The starting design is a 64-residue helical minibinder set against MqsA, an antitoxin from Escherichia coli.

Target sequence: MKCPVCHQGEMVSGIKDIPYTFRGRKTVLKGIHGLYCVHCEESIMNKEESDAFMAQVKAFRASVNAETVAPEFIVKVRKKLSLTQKEASEIFGGGVNAFSRYEKGNAQPHPSTIKLLRVLDKHPELLNEIR

Starting binder sequence: DLRHDIYIEVKSAISRNAKSFEQYEELMKELRKAMKTSKDAKAAYEATKSILKILGVKELPIMQ

Here is the predicted structure of the unmutated complex.
Amino acid sequence: MKCPVCHQGEMVSGIKDIPYTFRGRKTVLKGIHGLYCVHCEESIMNKEESDAFMAQVKAFRASVNAETVAPEFIVKVRKKLSLTQKEASEIFGGGVNAFSRYEKGNAQPHPSTIKLLRVLDKHPELLNEIR
Amino acid sequence: DLRHDIYIEVKSAISRNAKSFEQYEELMKELRKAMKTSKDAKAAYEATKSILKILGVKELPIMQ
């Protein structure tokens, strides 16, 4: 079957390992079945193959979320607290540019900082207890 | 990248729900156009809503 995207390669049944990145964390999704173009990067998956692929994606997302926080969550909480990135770095620690790095996805806060941010997300008035 | 995760989610919805390979190809073409023309995740999601409607899918779990 001719690739529907590039029109130059054949689609061939196969198994590939697919790089995936979620919130700055990288993995390789192993053993992904599908039709793959021999010329470009396009793939076609049936329902069962797509479900298996998405199960690996979702498992990786869950593992990242359990150990980390999304940059978007960090931005949300900081703005809820009416703090600049500089102020947040001073209050929560991690160094002068800590929140810039967290919000770009280039670093994760310490686990204690993550827990504190989750508490302050629910109870922003408690910021007065730690500043 | 949330834009890439929208691509993955919509492609999965097409794979699960397309009734024929012809519909699969048509909807994948629309998905690629939506990704190419949108600048952020919200725009990408909005551009793919017609695809989701054709497939009978209401919302993507990744959109929060």

All structures and binding changes here are computed, not measured. Residues belong to the binder unless marked as the target's.

Helix 1 supplies most of the interface. I8 rests against target Y20, F53 and M54, while D5 and E9 form salt bridges with target R61. K11 pairs with target E42, and R16 with target D51. From helix 2, F21 and Y24 meet target I44, E25 lies against target P4, and R32 reaches target V5 and E42. Each step modifies the working design, the best one found so far.

## Step 1: position 17

Carrying N to K at position 17, the binder is predicted to bind about as well as the starting design. Neither side chain at this helix 1 site holds a steady contact with the target, so the added charge probably has no partner. The swap is not kept.

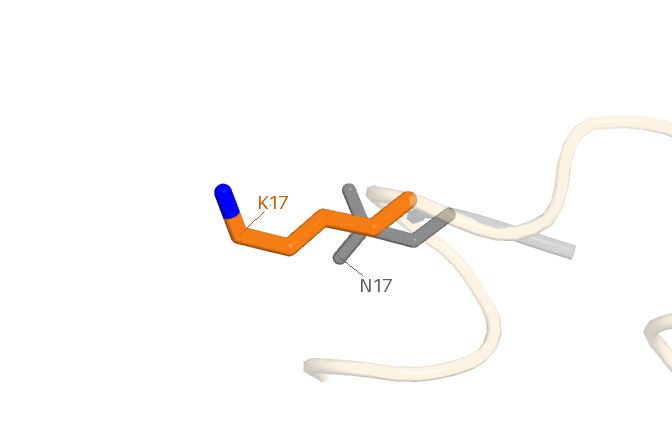
N to K at position 17, with the old side chain gray and the new one orange; target residues, blue in these close-ups, are too distant to appear here. Each close-up shows one of several predicted models, with close polar atoms joined by dashes; the discussion ignores those that don't recur across predictions.

## Step 2: positions 8 and 11

Applied together, I to S at position 8 and K to V at position 11 are predicted to be highly detrimental to binding. The variant cannot be placed reliably on the target, so only the old contacts offer clues. Serine is probably too small and polar for the hydrophobic patch under I8. Valine cannot reproduce K11's salt bridge to target E42 or its hydrogen bonds to target S43. Either loss could be responsible, and both swaps are dropped.

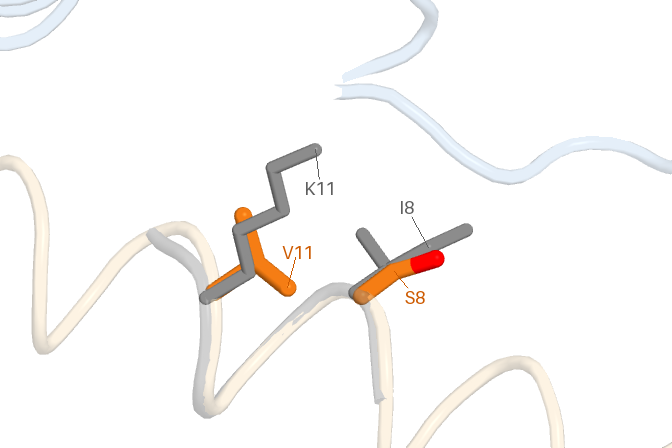
I to S at position 8 and K to V at position 11, with the old binder overlaid on the new pose and no target residue near enough to draw.

## Step 3: position 62

For the variant with I to F at position 62, we'd expect weaker binding than the working design's. In its loop, I62 grazes target F22 and R61, whereas phenylalanine brushes only the arginine. S15 also loses its hydrogen bond to the backbone of target M45, although D5 and F21 gain packing. The bulkier ring may shift how the binder sits. I62 stays.

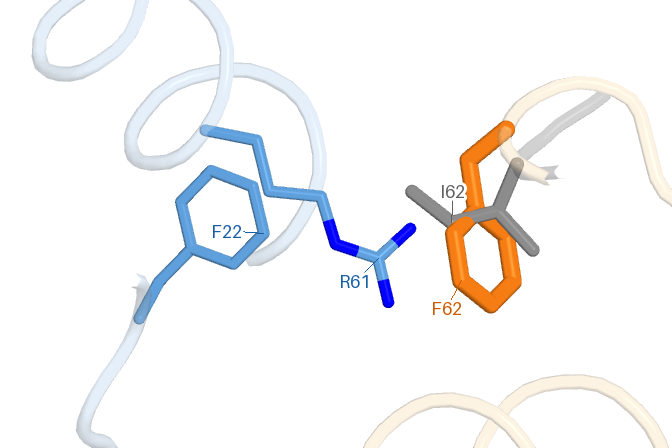
I to F at position 62, with target F22 and R61.

## Step 4: positions 5, 16 and 28

There is reason to expect that D to Q at position 5, R to K at position 16 and M to F at position 28 together weaken binding. Q5 hydrogen-bonds to target Y20, T21 and R61 but gives up the salt bridge. K16 still pairs with target D51. On helix 2, where M28 only skimmed target E42, F28 packs against target P4, V5 and E42, while F21 leaves target I44. The lost charge pair or lost packing may outweigh the additions, but no swap is isolated. None is kept.

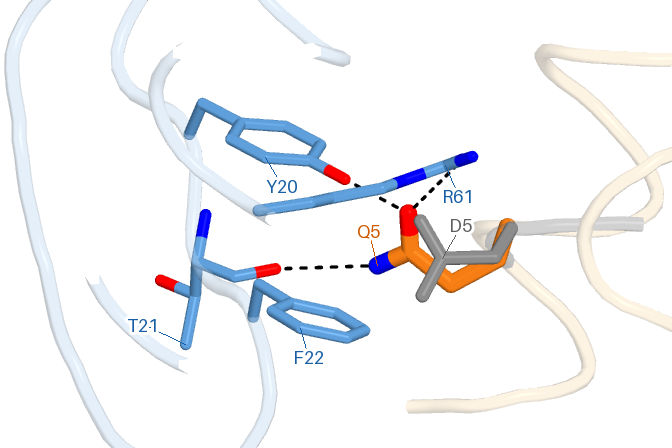
D to Q at position 5, with target Y20, T21, F22 and R61.

## Step 5: positions 16 and 28

Bearing R to W at position 16 and M to Y at position 28, the binder is modelled to bind far less strongly. W16 replaces the salt bridge to target D51 with a hydrogen bond and packing. Y28 settles against target P4 and V5 and hydrogen-bonds to target E42, which loses its salt bridge to R32. F21 again leaves target I44. The large rings may gain their contacts at the cost of more useful ones, and both are discarded.

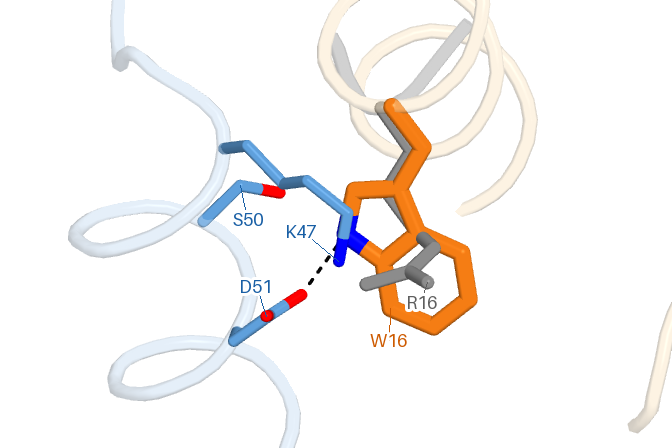
R to W at position 16, with target K47, S50 and D51.

## Step 6: positions 5 and 32

Next to the working design, the variant with D to I at position 5 and R to Y at position 32 is predicted to bind far worse. Its placement is too uncertain to assign contacts. D5 paired with target R61 and R32 with target E42, and neither uncharged replacement can form a salt bridge, which plausibly explains the decline. Both original residues remain.

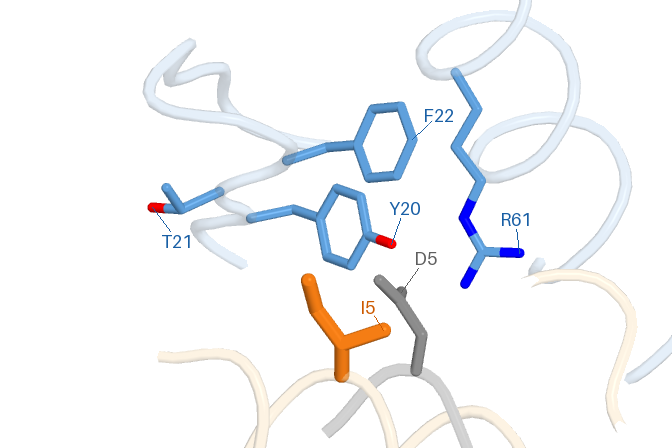
D to I at position 5, with target Y20, T21, F22 and R61.

## Step 7: positions 9, 11 and 62

Carrying E to W at position 9, K to S at position 11 and I to E at position 62, the design is expected to be a much weaker binder. No dependable bound arrangement emerges. The swaps remove charged partners of target R61 and E42 and put an acid where isoleucine approached target F22. Any of these could contribute, and none goes forward.

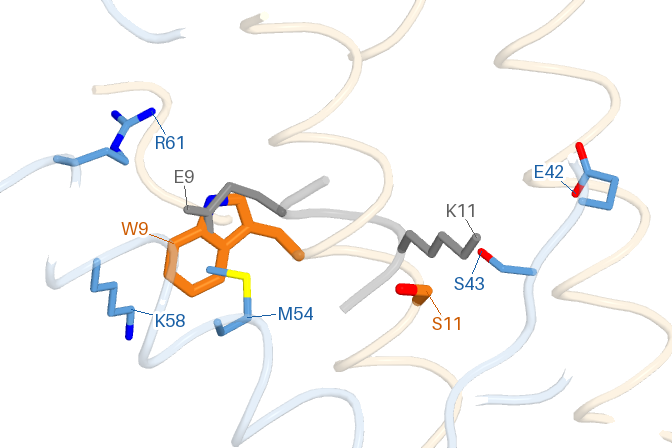
E to W at position 9 and K to S at position 11, with target E42, S43, M54, K58 and R61.

## Step 8: positions 25 and 46

Applied to this binder, E to K at position 25 and E to K at position 46 are predicted to be beneficial for binding. K25 lies against target P4 just as glutamate did, and position 46, on helix 3, has no lasting target contact before or after. The contacts do not explain the gain, though a more positive binder might suit acidic target residues such as E42. Both swaps enter the working design.

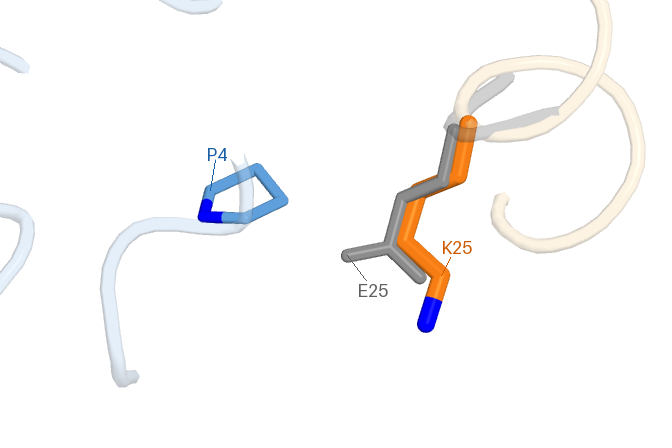
E to K at position 25, with target P4.

## Step 9: positions 4, 16 and 61

For the variant with H to N at position 4, R to Q at position 16 and P to Y at position 61, we'd expect slightly stronger binding than the working design's. Position 4 stays at the fringe of target Y20. Q16 trades the salt bridge for hydrogen bonds to target S50 and D51, and removes a positive charge from beside target K47. In the loop, where proline made no steady contact, Y61 packs against and hydrogen-bonds to target K58. Either set of new contacts could help. All three swaps are carried forward.

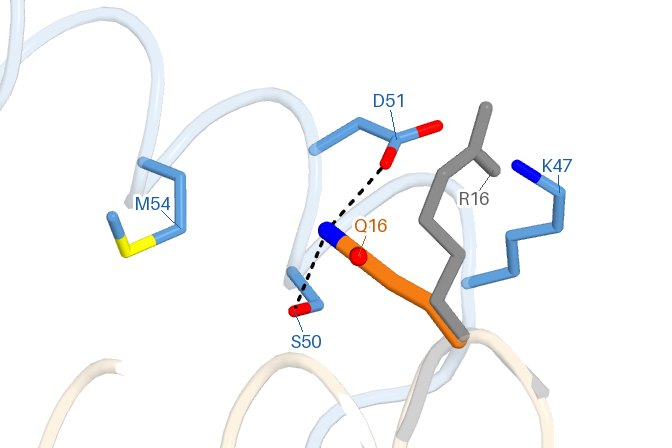
R to Q at position 16, with target K47, S50, D51 and M54.

## Step 10: positions 4, 5 and 32

There is reason to expect that N to S at position 4, D to E at position 5 and R to L at position 32 leave binding about the same. S4 gives up only a marginal contact, and E5 preserves the interactions with target Y20 and R61. By now R32 rests on target V5 without its earlier salt bridge, and leucine supplies similar packing. The important chemistry appears conserved, and the working design stays as it is.

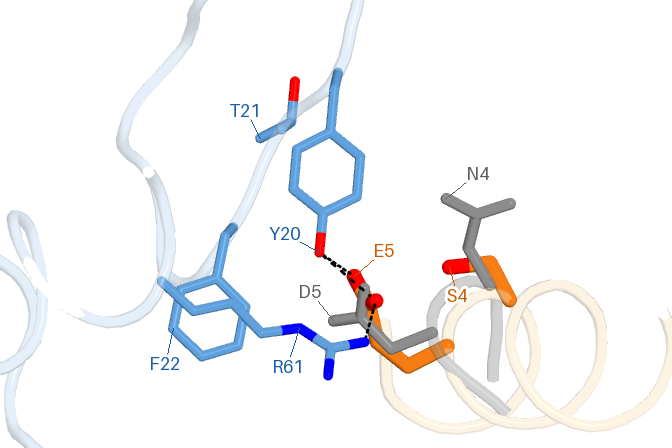
D to E at position 5 and N to S at position 4, with target Y20, T21, F22 and R61.

## Step 11: position 7

Bearing Y to N at position 7, the binder has essentially unchanged predicted affinity. The helix 1 tyrosine only grazes target E42, and asparagine makes no steady contact, so there is probably little to lose. Elsewhere, S12 and S15 lose hydrogen bonds to the target while Y24 gains one. Y7 is retained.

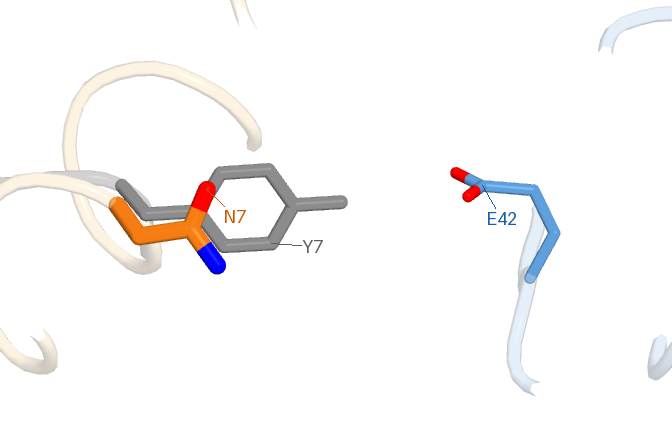
Y to N at position 7, with target E42.

## Step 12: position 9

Next to the working design, the variant with E to D at position 9 is predicted to bind slightly better. The shorter acid keeps the salt bridge to target R61 but no longer leans on target M54. I8 picks up packing against that methionine, and D5 against target F22 and R61, suggesting that helix 1 sits more snugly. The swap is adopted.

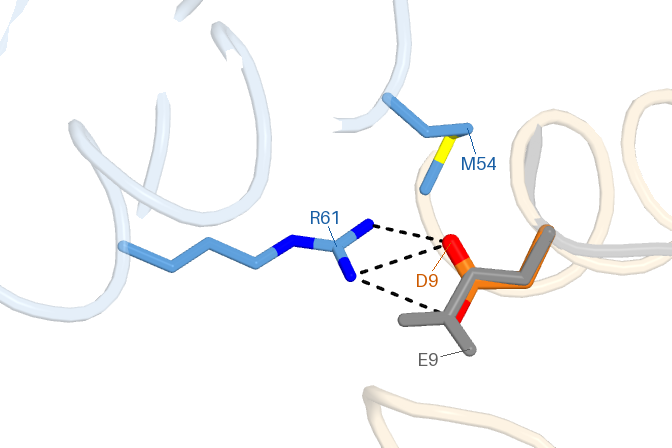
E to D at position 9, with target M54 and R61.

## Step 13: position 16

Carrying Q to R at position 16, the binder is expected to be no different in strength from the working design. Arginine restores the salt bridge to target D51, but forfeits the hydrogen bond to target S50 and brings like charge close to target K47. These effects may cancel, which also cautions against crediting glutamine alone for step 9. Q16 stays.

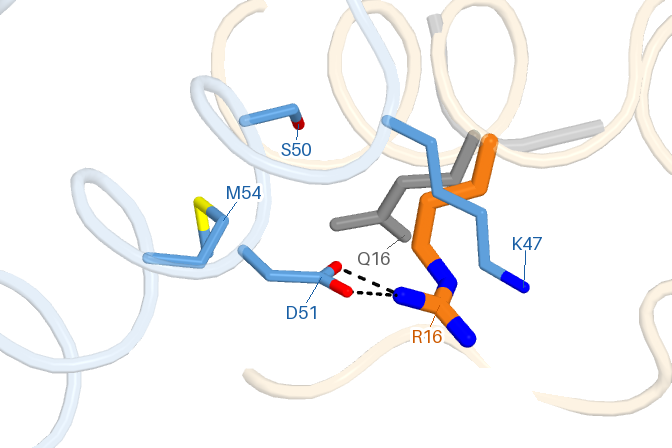
Q to R at position 16, with target K47, S50, D51 and M54.

## Step 14: positions 16 and 62

Applied together, Q to R at position 16 and I to V at position 62 are predicted to be neutral for binding. Arginine makes the same trade as before. I62 now packs against target F22 and R61, and the smaller valine keeps only the latter contact, suggesting that the former is dispensable. Neither swap is kept.

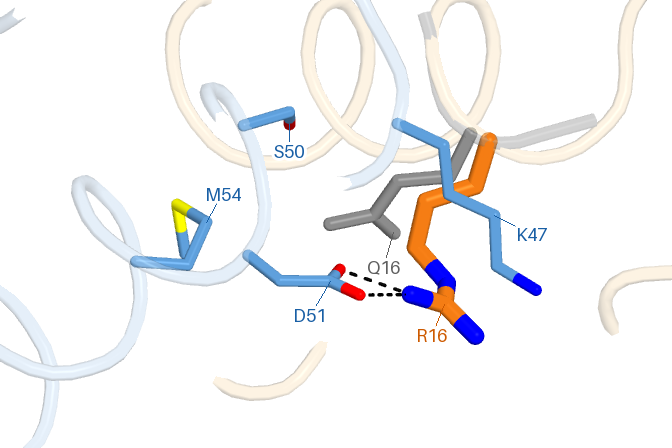
Q to R at position 16 in this step's variant, with target K47, S50, D51 and M54.

## The final design

The best design overall comes from step 12 and is predicted to bind far better than the start, with a confidently modelled interface. It carries N4, D9, Q16, K25, K46 and Y61.

Final binder sequence: DLRNDIYIDVKSAISQNAKSFEQYKELMKELRKAMKTSKDAKAAYKATKSILKILGVKELYIMQ

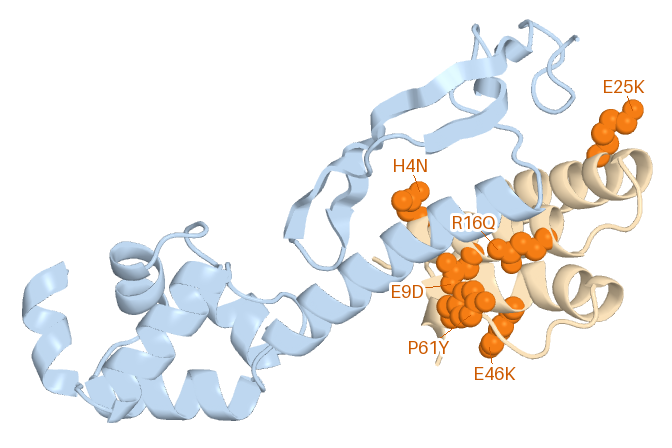
The whole final complex, with the target pale blue, the binder pale orange and side chains that differ from the start as orange spheres.

## What MqsA wants from a binder

The predictions favor an interface built on helix 1, with hydrophobic I8 against target Y20, F53 and M54, acids at positions 5 and 9 beside target R61, and positively charged K11 at target E42 and S43. Either acid appears acceptable at position 5, while aspartate has a slight edge at position 9. Glutamine and arginine serve about equally at position 16, facing target D51.

Around this core, the favored design keeps aromatic F21 and Y24 on target I44, and a side chain at position 32 that can pack against target V5. Lysines at positions 25 and 46 help as a pair. In the loop, Y61 against target M54 and K58 belongs to a modestly helpful set of swaps, and position 62 suits isoleucine or valine better than phenylalanine.

The predictions argue against removing the charges at positions 5, 9 and 11, making position 8 small and polar, or placing large aromatics at positions 16 and 28, although each of these warnings rests on swaps made in combination.